Biochemist: A phenylalanine, beside a tyrosine on one helix, marks our site on dihydrofolate reductase from Bacillota.

The target sequence is MQEEIKMKKVVLYIAQSLDGYIADKEGSINWFGGQGTAMIDDRTYFKFIKKIDTVIMGRHTYNQIVNESSPDSWAYQGMTSYVLTRKPRPDTDEIKFIQTDAAHLVNDLVEKGGKDIWVVGGATIVDELIKADLIDIYCIATMPIILGAGKRLFESETSEIPLRLVKSKTHDGIITSVYKRREEDDAD

The starting minibinder is DEAEDKLYKQYKREAQKFKKKLKEVKKSKKLTKKEKKKKEKKLYKQFEQMFLYFQRQFLKLAKQQ

Here is the predicted structure of the unmutated complex.
């Protein structure tokens, strides 16, 4: 008996403020961290990236990485990166520039098997995939800060999506929660 | 494994250096509020670059496995 080919899961692993923002107005990360002003030093993130072979991001996120965060070397070496952009650009071995929308790209990718897809951001790509109900796993790190303004993780126009809490943990005031989509025939 | 443990320990050391520098800026009596904000922004940018460096190293190890 042959088992079905395992489809890729689409994972949103992202940090938010207590009041639901994933970026402040200035694009700063000085609000990331625990209650002792320490940055996250939990090994969970580094274990997570071992499960990923594909990343998806928007143009603004790509530009921030290559111009500011990691200008000397690509941050996601060893993974295939898809950058959604309206501007044609030549692909590299590891970076593919795609002019289609995020939902079409995800639907094409999940059937390829292998490891999972990480939706890196920004807010527009995340919003599109949530509205389409294409996120399989929500891994949300909630930081102990209220930002008051910025880019929201969730927009008010999203349809209701029932979720099931798989696990949660706390470290230094940061709550990391993992949810999956609730299935109608789950027995628990 | 031993390689991941060693890499993680290196990351922790760099993260602690960042925490110490940030604490020194926050506690400074010589810096104005504007100067503290500028120095903190620079430190967080440097931390982001360091974090992404370690991400690349962890990805290299995962690919070898």
């Amino acid at each position: 008996m042959q088992e079905e080919i395992k489809m890729k899961k689409v994972v949103l692993y992202i940090a938010q403020s207590l009041d639901g923002y994933i970026a402040d107005k200035e694009g700063s990360i000085n609000w990331f961290g625990g209650q002792g002003t320490a940055m996250i030093d939990d090994r969970t993130y580094f274990k997570f990236i071992k499960k990923i072979d594909t990343v998806i991001m928007g143009r603004h996120t790509y530009n921030q990485i290559v111009n500011e965060s990691s200008p000397d070397s690509w941050a996601y070496q060893g993974m295939t990166s898809y950058v959604l952009t309206r501007k044609p650009r030549p692909d590299t071995d590891e970076i593919k520039f795609i002019q289609t929308d995020a939902a079409h790209l995800v639907n094409d990718l999940v059937e390829k098997g292998g490891k999972d897809i990480w939706v890196v951001g920004g807010a527009t790509i995340v919003d599109e995939l949530i509205k389409a109900d294409l996120i399989d796993i929500y891994c949300i790190a909630t930081m102990p800060i209220i930002l008051g303004a910025g880019k929201r993780l969730f927009e008010s126009e999203t349809s209701e999506i029932p979720l099931r809490l798989v696990k949660s943990k706390t470290h230094d005031g940061i709550i990391t929660s993992v949810y999956k989509r609730r299935e109608e025939d789950d027995a628990d | 494994d031993e390689a991941e443990d060693k890499l993680y320990k290196q990351y922790k050391r760099e993260a602690q250096k960042f925490k110490k520098k940030l604490k020194e800026v926050k506690k400074s009596k010589k810096l104005t509020k504007k100067e503290k904000k500028k120095k903190e922004k620079k430190l967080y940018k440097q931390f982001e670059q360091m974090f992404l460096y370690f991400q690349r190293q962890f990805l290299k190890l995962a690919k070898q496995q």

How do they meet?

Structural biologist: The binder's two helices gather Tyr8, Tyr11, Phe51 and Phe58 around that target residue, Phe46. All structures and outcomes here are computed predictions, judged at the interface, rather than measurements. Mutations are always in the binder, and the partners they touch belong to the target.

Biochemist: With the start as our reference, what does K41R do?

Structural biologist: Lys41, on helix 2, has no steady partner. The candidate ranks about the same and is set aside. Arginine keeps the charge and only grazes Asn30.

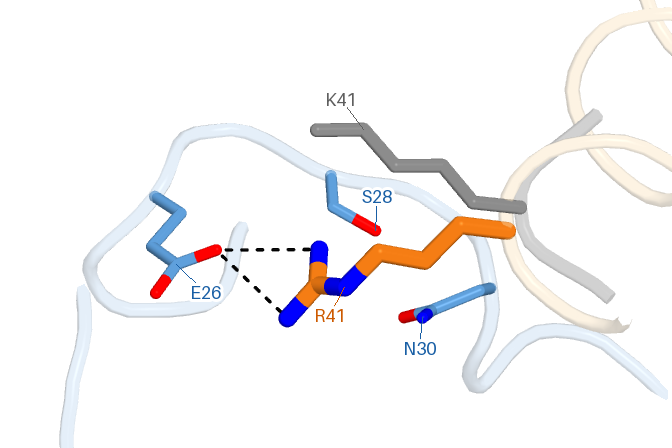
K41R near target Glu26, Ser28 and Asn30, with the old side chain gray, the new one orange and target residues blue. Here and below, any dashes link polar atoms that lie close in one sampled model; the description keeps to bonds found in a majority of the models.

Biochemist: And Y8F+L22M, on helix 1?

Structural biologist: Tyr8 rests against Arg43 and Phe46, while Leu22 brushes Thr37. Predicted affinity is essentially unchanged, so the reference stays. Phe8 adds Asp41 and Asp42 to its partners, and Met22 has none. The tyrosine hydroxyl seems dispensable here.

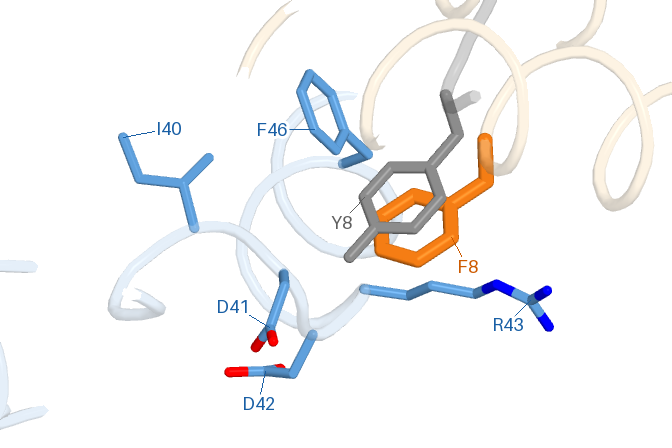
Y8F beside target Asp41, Asp42, Arg43 and Phe46.

Biochemist: What about E48L+L59V, on helix 2?

Structural biologist: Glu48 touches Ser69, and Leu59 touches Ile49 and Met79. This comes out ahead in the prediction and becomes the reference. Leu48 keeps Ser69, while Val59 and binder Lys63 meet Gly78. Shedding an interface charge may help, as may a shorter side chain against that loop, but neither is isolated.

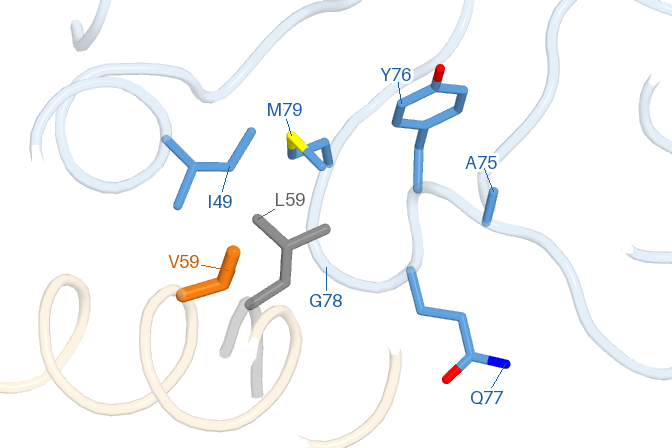
L59V near target Ile49, Gly78 and Met79.

Biochemist: How does K41R+Y44F fare?

Structural biologist: Neither old residue has a steady partner in this reference. The ranking holds level, and neither mutation is kept. Arg41 skims Asn30 and Phe44 stays unengaged, which probably explains it.

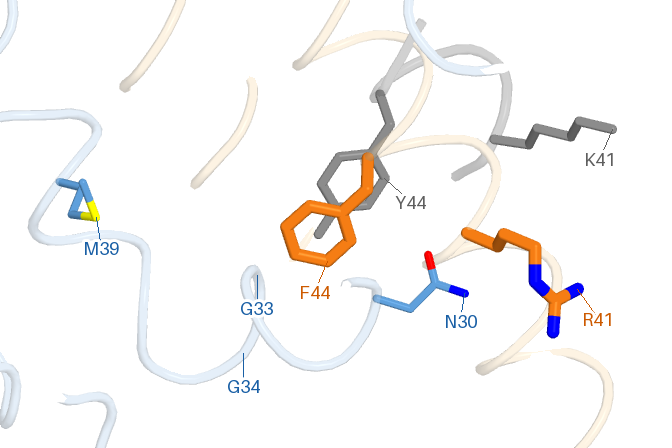
K41R+Y44F near target Asn30, Gly33 and Met39.

Biochemist: And Y8W+L48F+Q55F+F58W?

Structural biologist: Tyr8 touches Arg43, Leu48 touches Ser69, and Phe58 touches Phe46. Gln55 lies against Ile49 and hydrogen-bonds to Tyr45 and the Ala75 backbone. The candidate ranks far worse and is dropped. The binder cannot be placed reliably, so its contacts are unknown. Four larger side chains may overcrowd the interface, and Phe55 cannot make those hydrogen bonds.

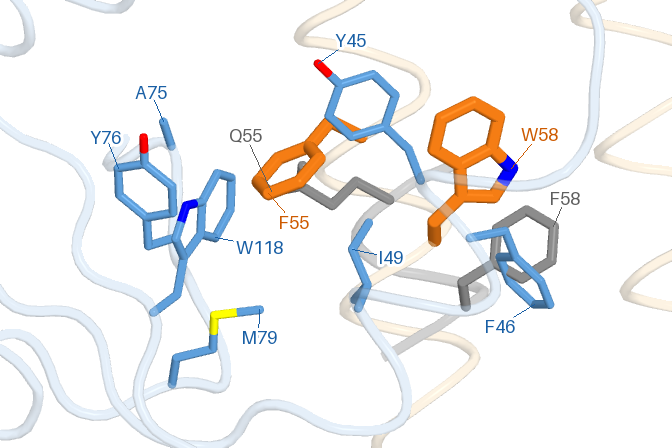
Q55F+F58W with target Tyr45, Phe46, Ile49 and Ala75.

Biochemist: What happens with Y44F+Q55T?

Structural biologist: Tyr44 is unengaged, and Gln55 reaches Tyr45, Ile49 and Ala75. Predicted affinity increases, giving a new reference. Thr55 gives up Ala75 but keeps Ile49 and the Tyr45 hydrogen bond, while Phe44 now meets Ile29, Asn30 and Phe32. Y44F is neutral alongside K41R, so perhaps the compact threonine lets that ring settle in.

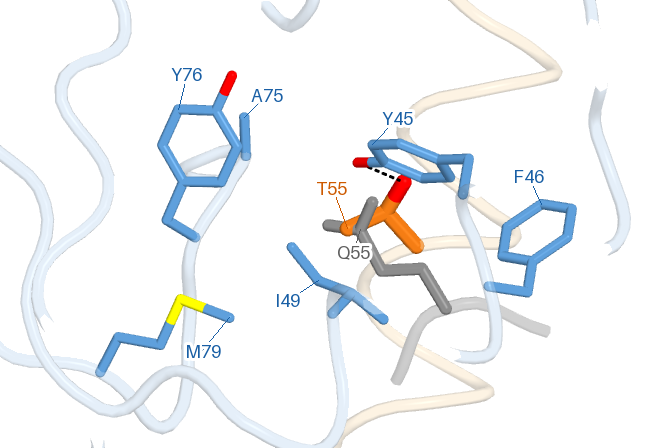
Q55T beside target Tyr45, Ile49 and Ala75.

Biochemist: And L52F alone?

Structural biologist: Leu52, on helix 2, touches Ser69 and Ala75. This is a predicted gain and is carried forward. Phe52 keeps both and adds Ser70 and Tyr76, suggesting that the broader ring fills this patch more fully.

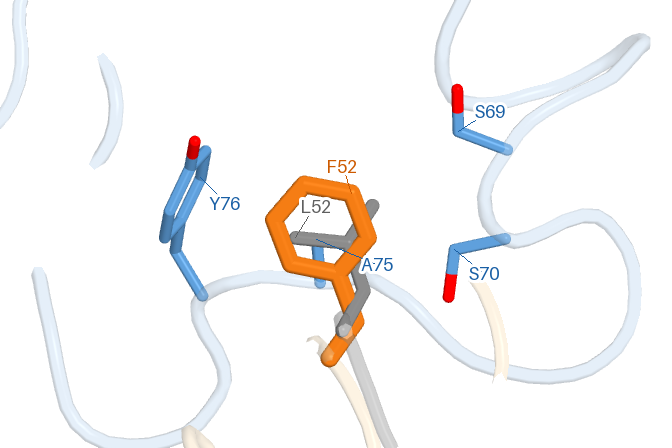
L52F among target Ser69, Ser70, Ala75 and Tyr76.

Biochemist: What of L48E+F54R+F58Y+V59I?

Structural biologist: Leu48 meets Ser69, both phenylalanines lean on Phe46, and Val59 touches Ile49 and Gly78. It comes out behind in the prediction, so the reference stands. The binder shifts: Glu48 hydrogen-bonds to Ser69, Arg54 and Tyr58 make polar links to Asp42, and Ile59 reaches Tyr76 and Met79. The new polar bonds may not repay the lost hydrophobic cover, including some on Phe46.

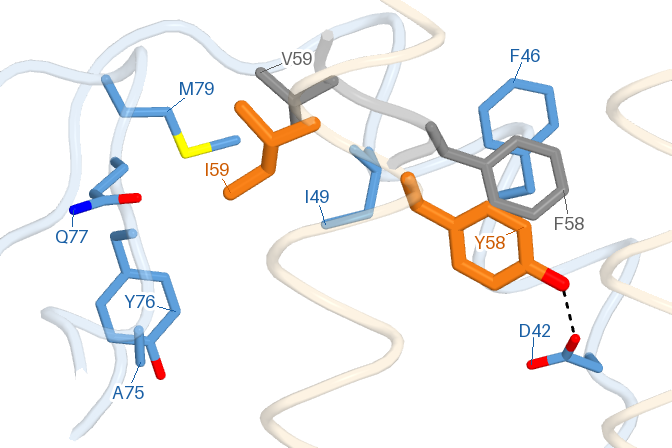
F58Y+V59I near target Asp42, Phe46, Tyr76 and Met79.

Biochemist: Back on helix 1, Y8E+K19H?

Structural biologist: Tyr8 lies against Asp42, Arg43 and Phe46 and bonds to nearby target backbone, while Lys19 touches Thr37. The prediction is about even, and neither is kept. Glu8 sits near the like-charged Asp42, but His19 bonds to the Gly36 backbone and binder Lys12 pairs with Asp42, possibly compensating.

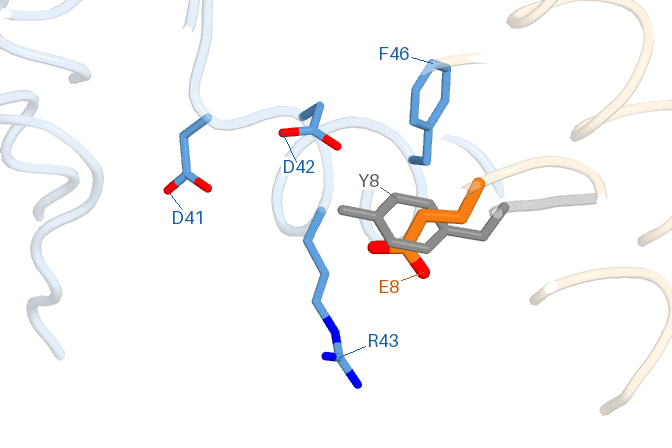
Y8E beside target Asp41, Asp42, Arg43 and Phe46.

Biochemist: And Y11F+Q16K+K41R+Q49R?

Structural biologist: Tyr11 touches Phe46 and bonds to the Ile40 backbone, Gln16 is free, and Lys41 meets Asn30. Gln49 touches Pro71 and bonds to the Glu68 backbone. The candidate ranks better and becomes the reference. Phe11 loses its hydrogen bond but adds Asp42, Lys16 reaches Thr37, Arg41 grazes Asn30, and Arg49 adds a backbone-to-backbone bond with Ser69. Binder Lys19 also bonds to the backbone of Gly34, Gly36 and Ala38. A closer fit to that loop may be the reason, though no single mutation can take credit.

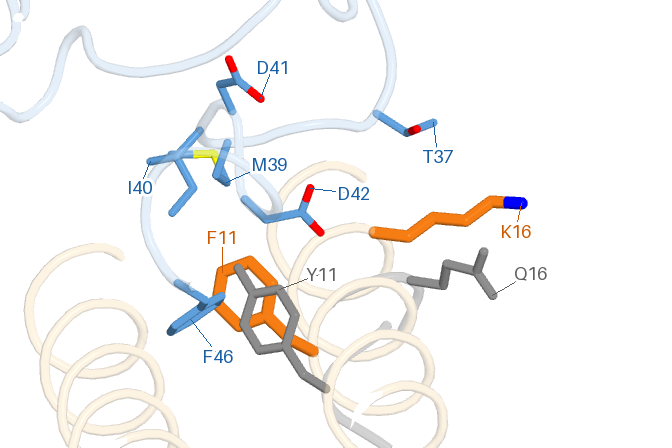
Y11F+Q16K near target Thr37, Ile40, Asp42 and Phe46.

Biochemist: What does F51L do?

Structural biologist: Phe51, on helix 2, rests on Ile40 and Tyr45. Predicted affinity hardly moves, so phenylalanine stays. Leu51 touches Tyr45 and Phe46 while binder Phe47 picks up Ile40, so either hydrophobic side chain seems adequate.

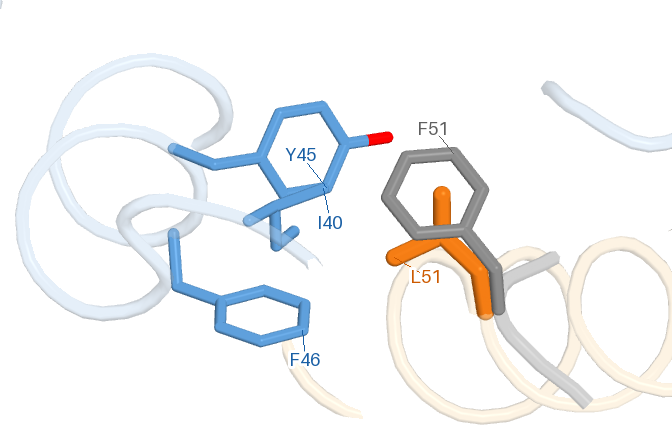
F51L beside target Ile40, Tyr45 and Phe46.

Biochemist: How about E4D+F11Y+R41K+T55Q?

Structural biologist: Glu4 forms a salt bridge with Lys50, Phe11 touches Ile40, Asp42 and Phe46, Arg41 skims Asn30, and Thr55 meets Tyr45 and Ile49. The result is a predicted loss, and nothing is kept. Asp4 retains the bridge and Gln55 regains Ala75, but Tyr11 holds only Phe46 and Lys41 has no partner. Helix 1 also loses contacts with the target's Gly34 to Met39 loop, a plausible cause.

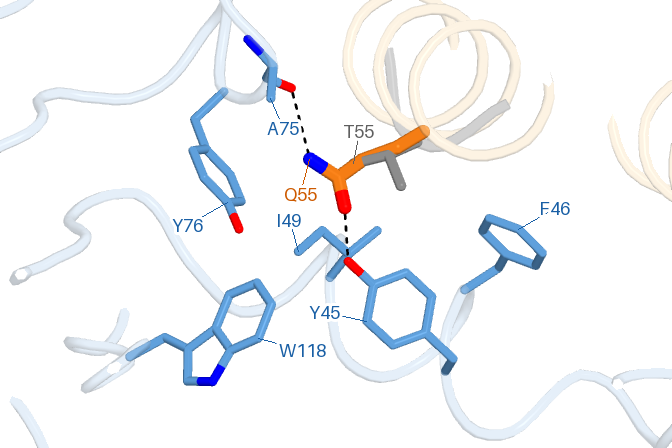
T55Q near target Tyr45, Ile49, Ala75 and Tyr76.

Biochemist: And F47S+T55V, on helix 2?

Structural biologist: Phe47 covers Met39, while Thr55 touches Ile49 and hydrogen-bonds to Tyr45. Predicted affinity decreases sharply, leaving the reference in place. Ser47 scarcely reaches Met39, and Val55 touches Tyr45 and Ile49 but lacks a hydroxyl. The lost packing, the lost hydrogen bond or both could be responsible.

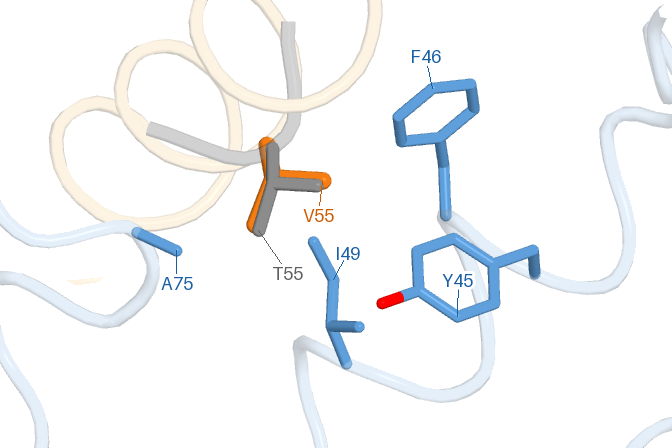
T55V beside target Tyr45, Phe46 and Ile49.

Biochemist: What comes of K45I+A62N?

Structural biologist: On helix 2, Lys45 lies against Glu68 and Ala62 against Lys50. The candidate roughly ties and is not adopted. Both replacements keep the same partners, suggesting tolerant positions.

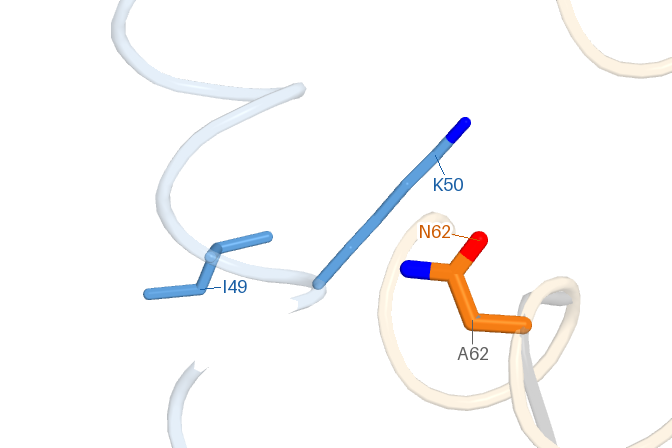
A62N near target Ile49 and Lys50.

Biochemist: And K19A+V59K?

Structural biologist: Lys19 bonds to the backbone of Gly34, Gly36 and Ala38, and Val59 touches Ile49 and Gly78. This ranks worse and is dropped. Ala19 touches Thr37 and Met39 but loses those bonds. Lys59 bonds to the backbone of Ile49 and Ile52, yet approaches target Lys115. A looser loop or charge repulsion could explain it.

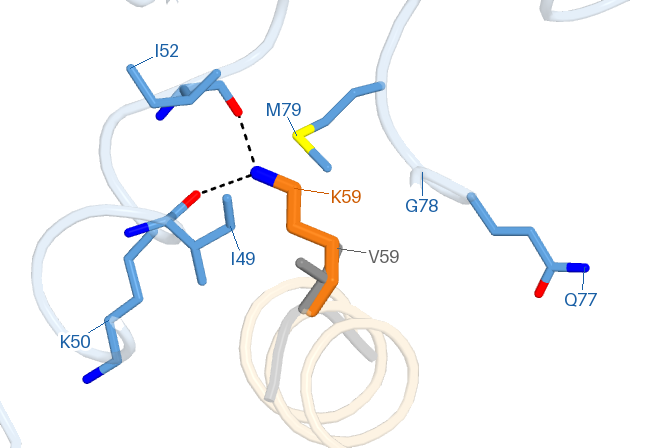
V59K among target Ile49, Ile52, Gly78 and Met79.

Biochemist: Which design is best overall?

Structural biologist: The one carrying Y11F+Q16K+K41R+Y44F+E48L+Q49R+L52F+Q55T+L59V. It ranks far better than the start, with a confidently predicted interface.

Its sequence is DEAEDKLYKQFKREAKKFKKKLKEVKKSKKLTKKEKKKKERKLFKQFLRMFFYFTRQFVKLAKQQ

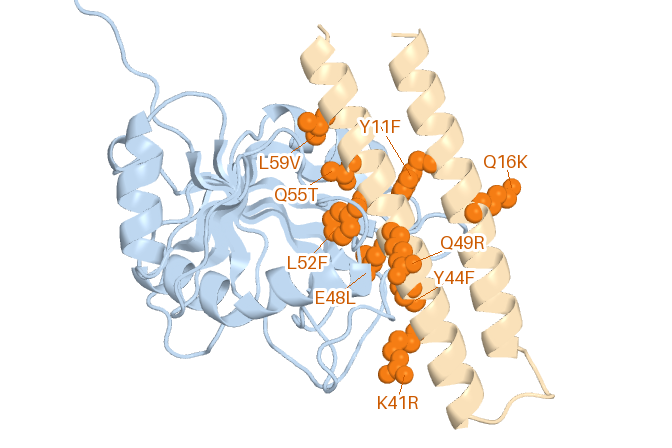
The final complex, with the target pale blue, the binder pale orange and side chains that differ from the start as orange spheres.

Biochemist: So what does this target want from a binder?

Structural biologist: The predictions favor a hydrophobic face with selected polar anchors. Binder Phe11, Phe54 and Phe58 surround target Phe46, binder Phe44 and Phe47 cover Met39, and binder Leu48 and Val59 meet Ser69 and Gly78. The clearest single gain is phenylalanine at 52, reaching target Tyr76, while position 51 accepts phenylalanine or leucine. Judging from combined mutations, the predictions also favor a small hydrogen-bonding threonine at 55 for target Tyr45, and lysine at 19 for the loop backbone. Binder positions 8, 41, 45 and 62 look more forgiving. The predictions argue against enlarging several interface residues at once, and against combinations that make 47, 48, 54 or 59 polar or remove the hydrogen bonds at 19 or 55.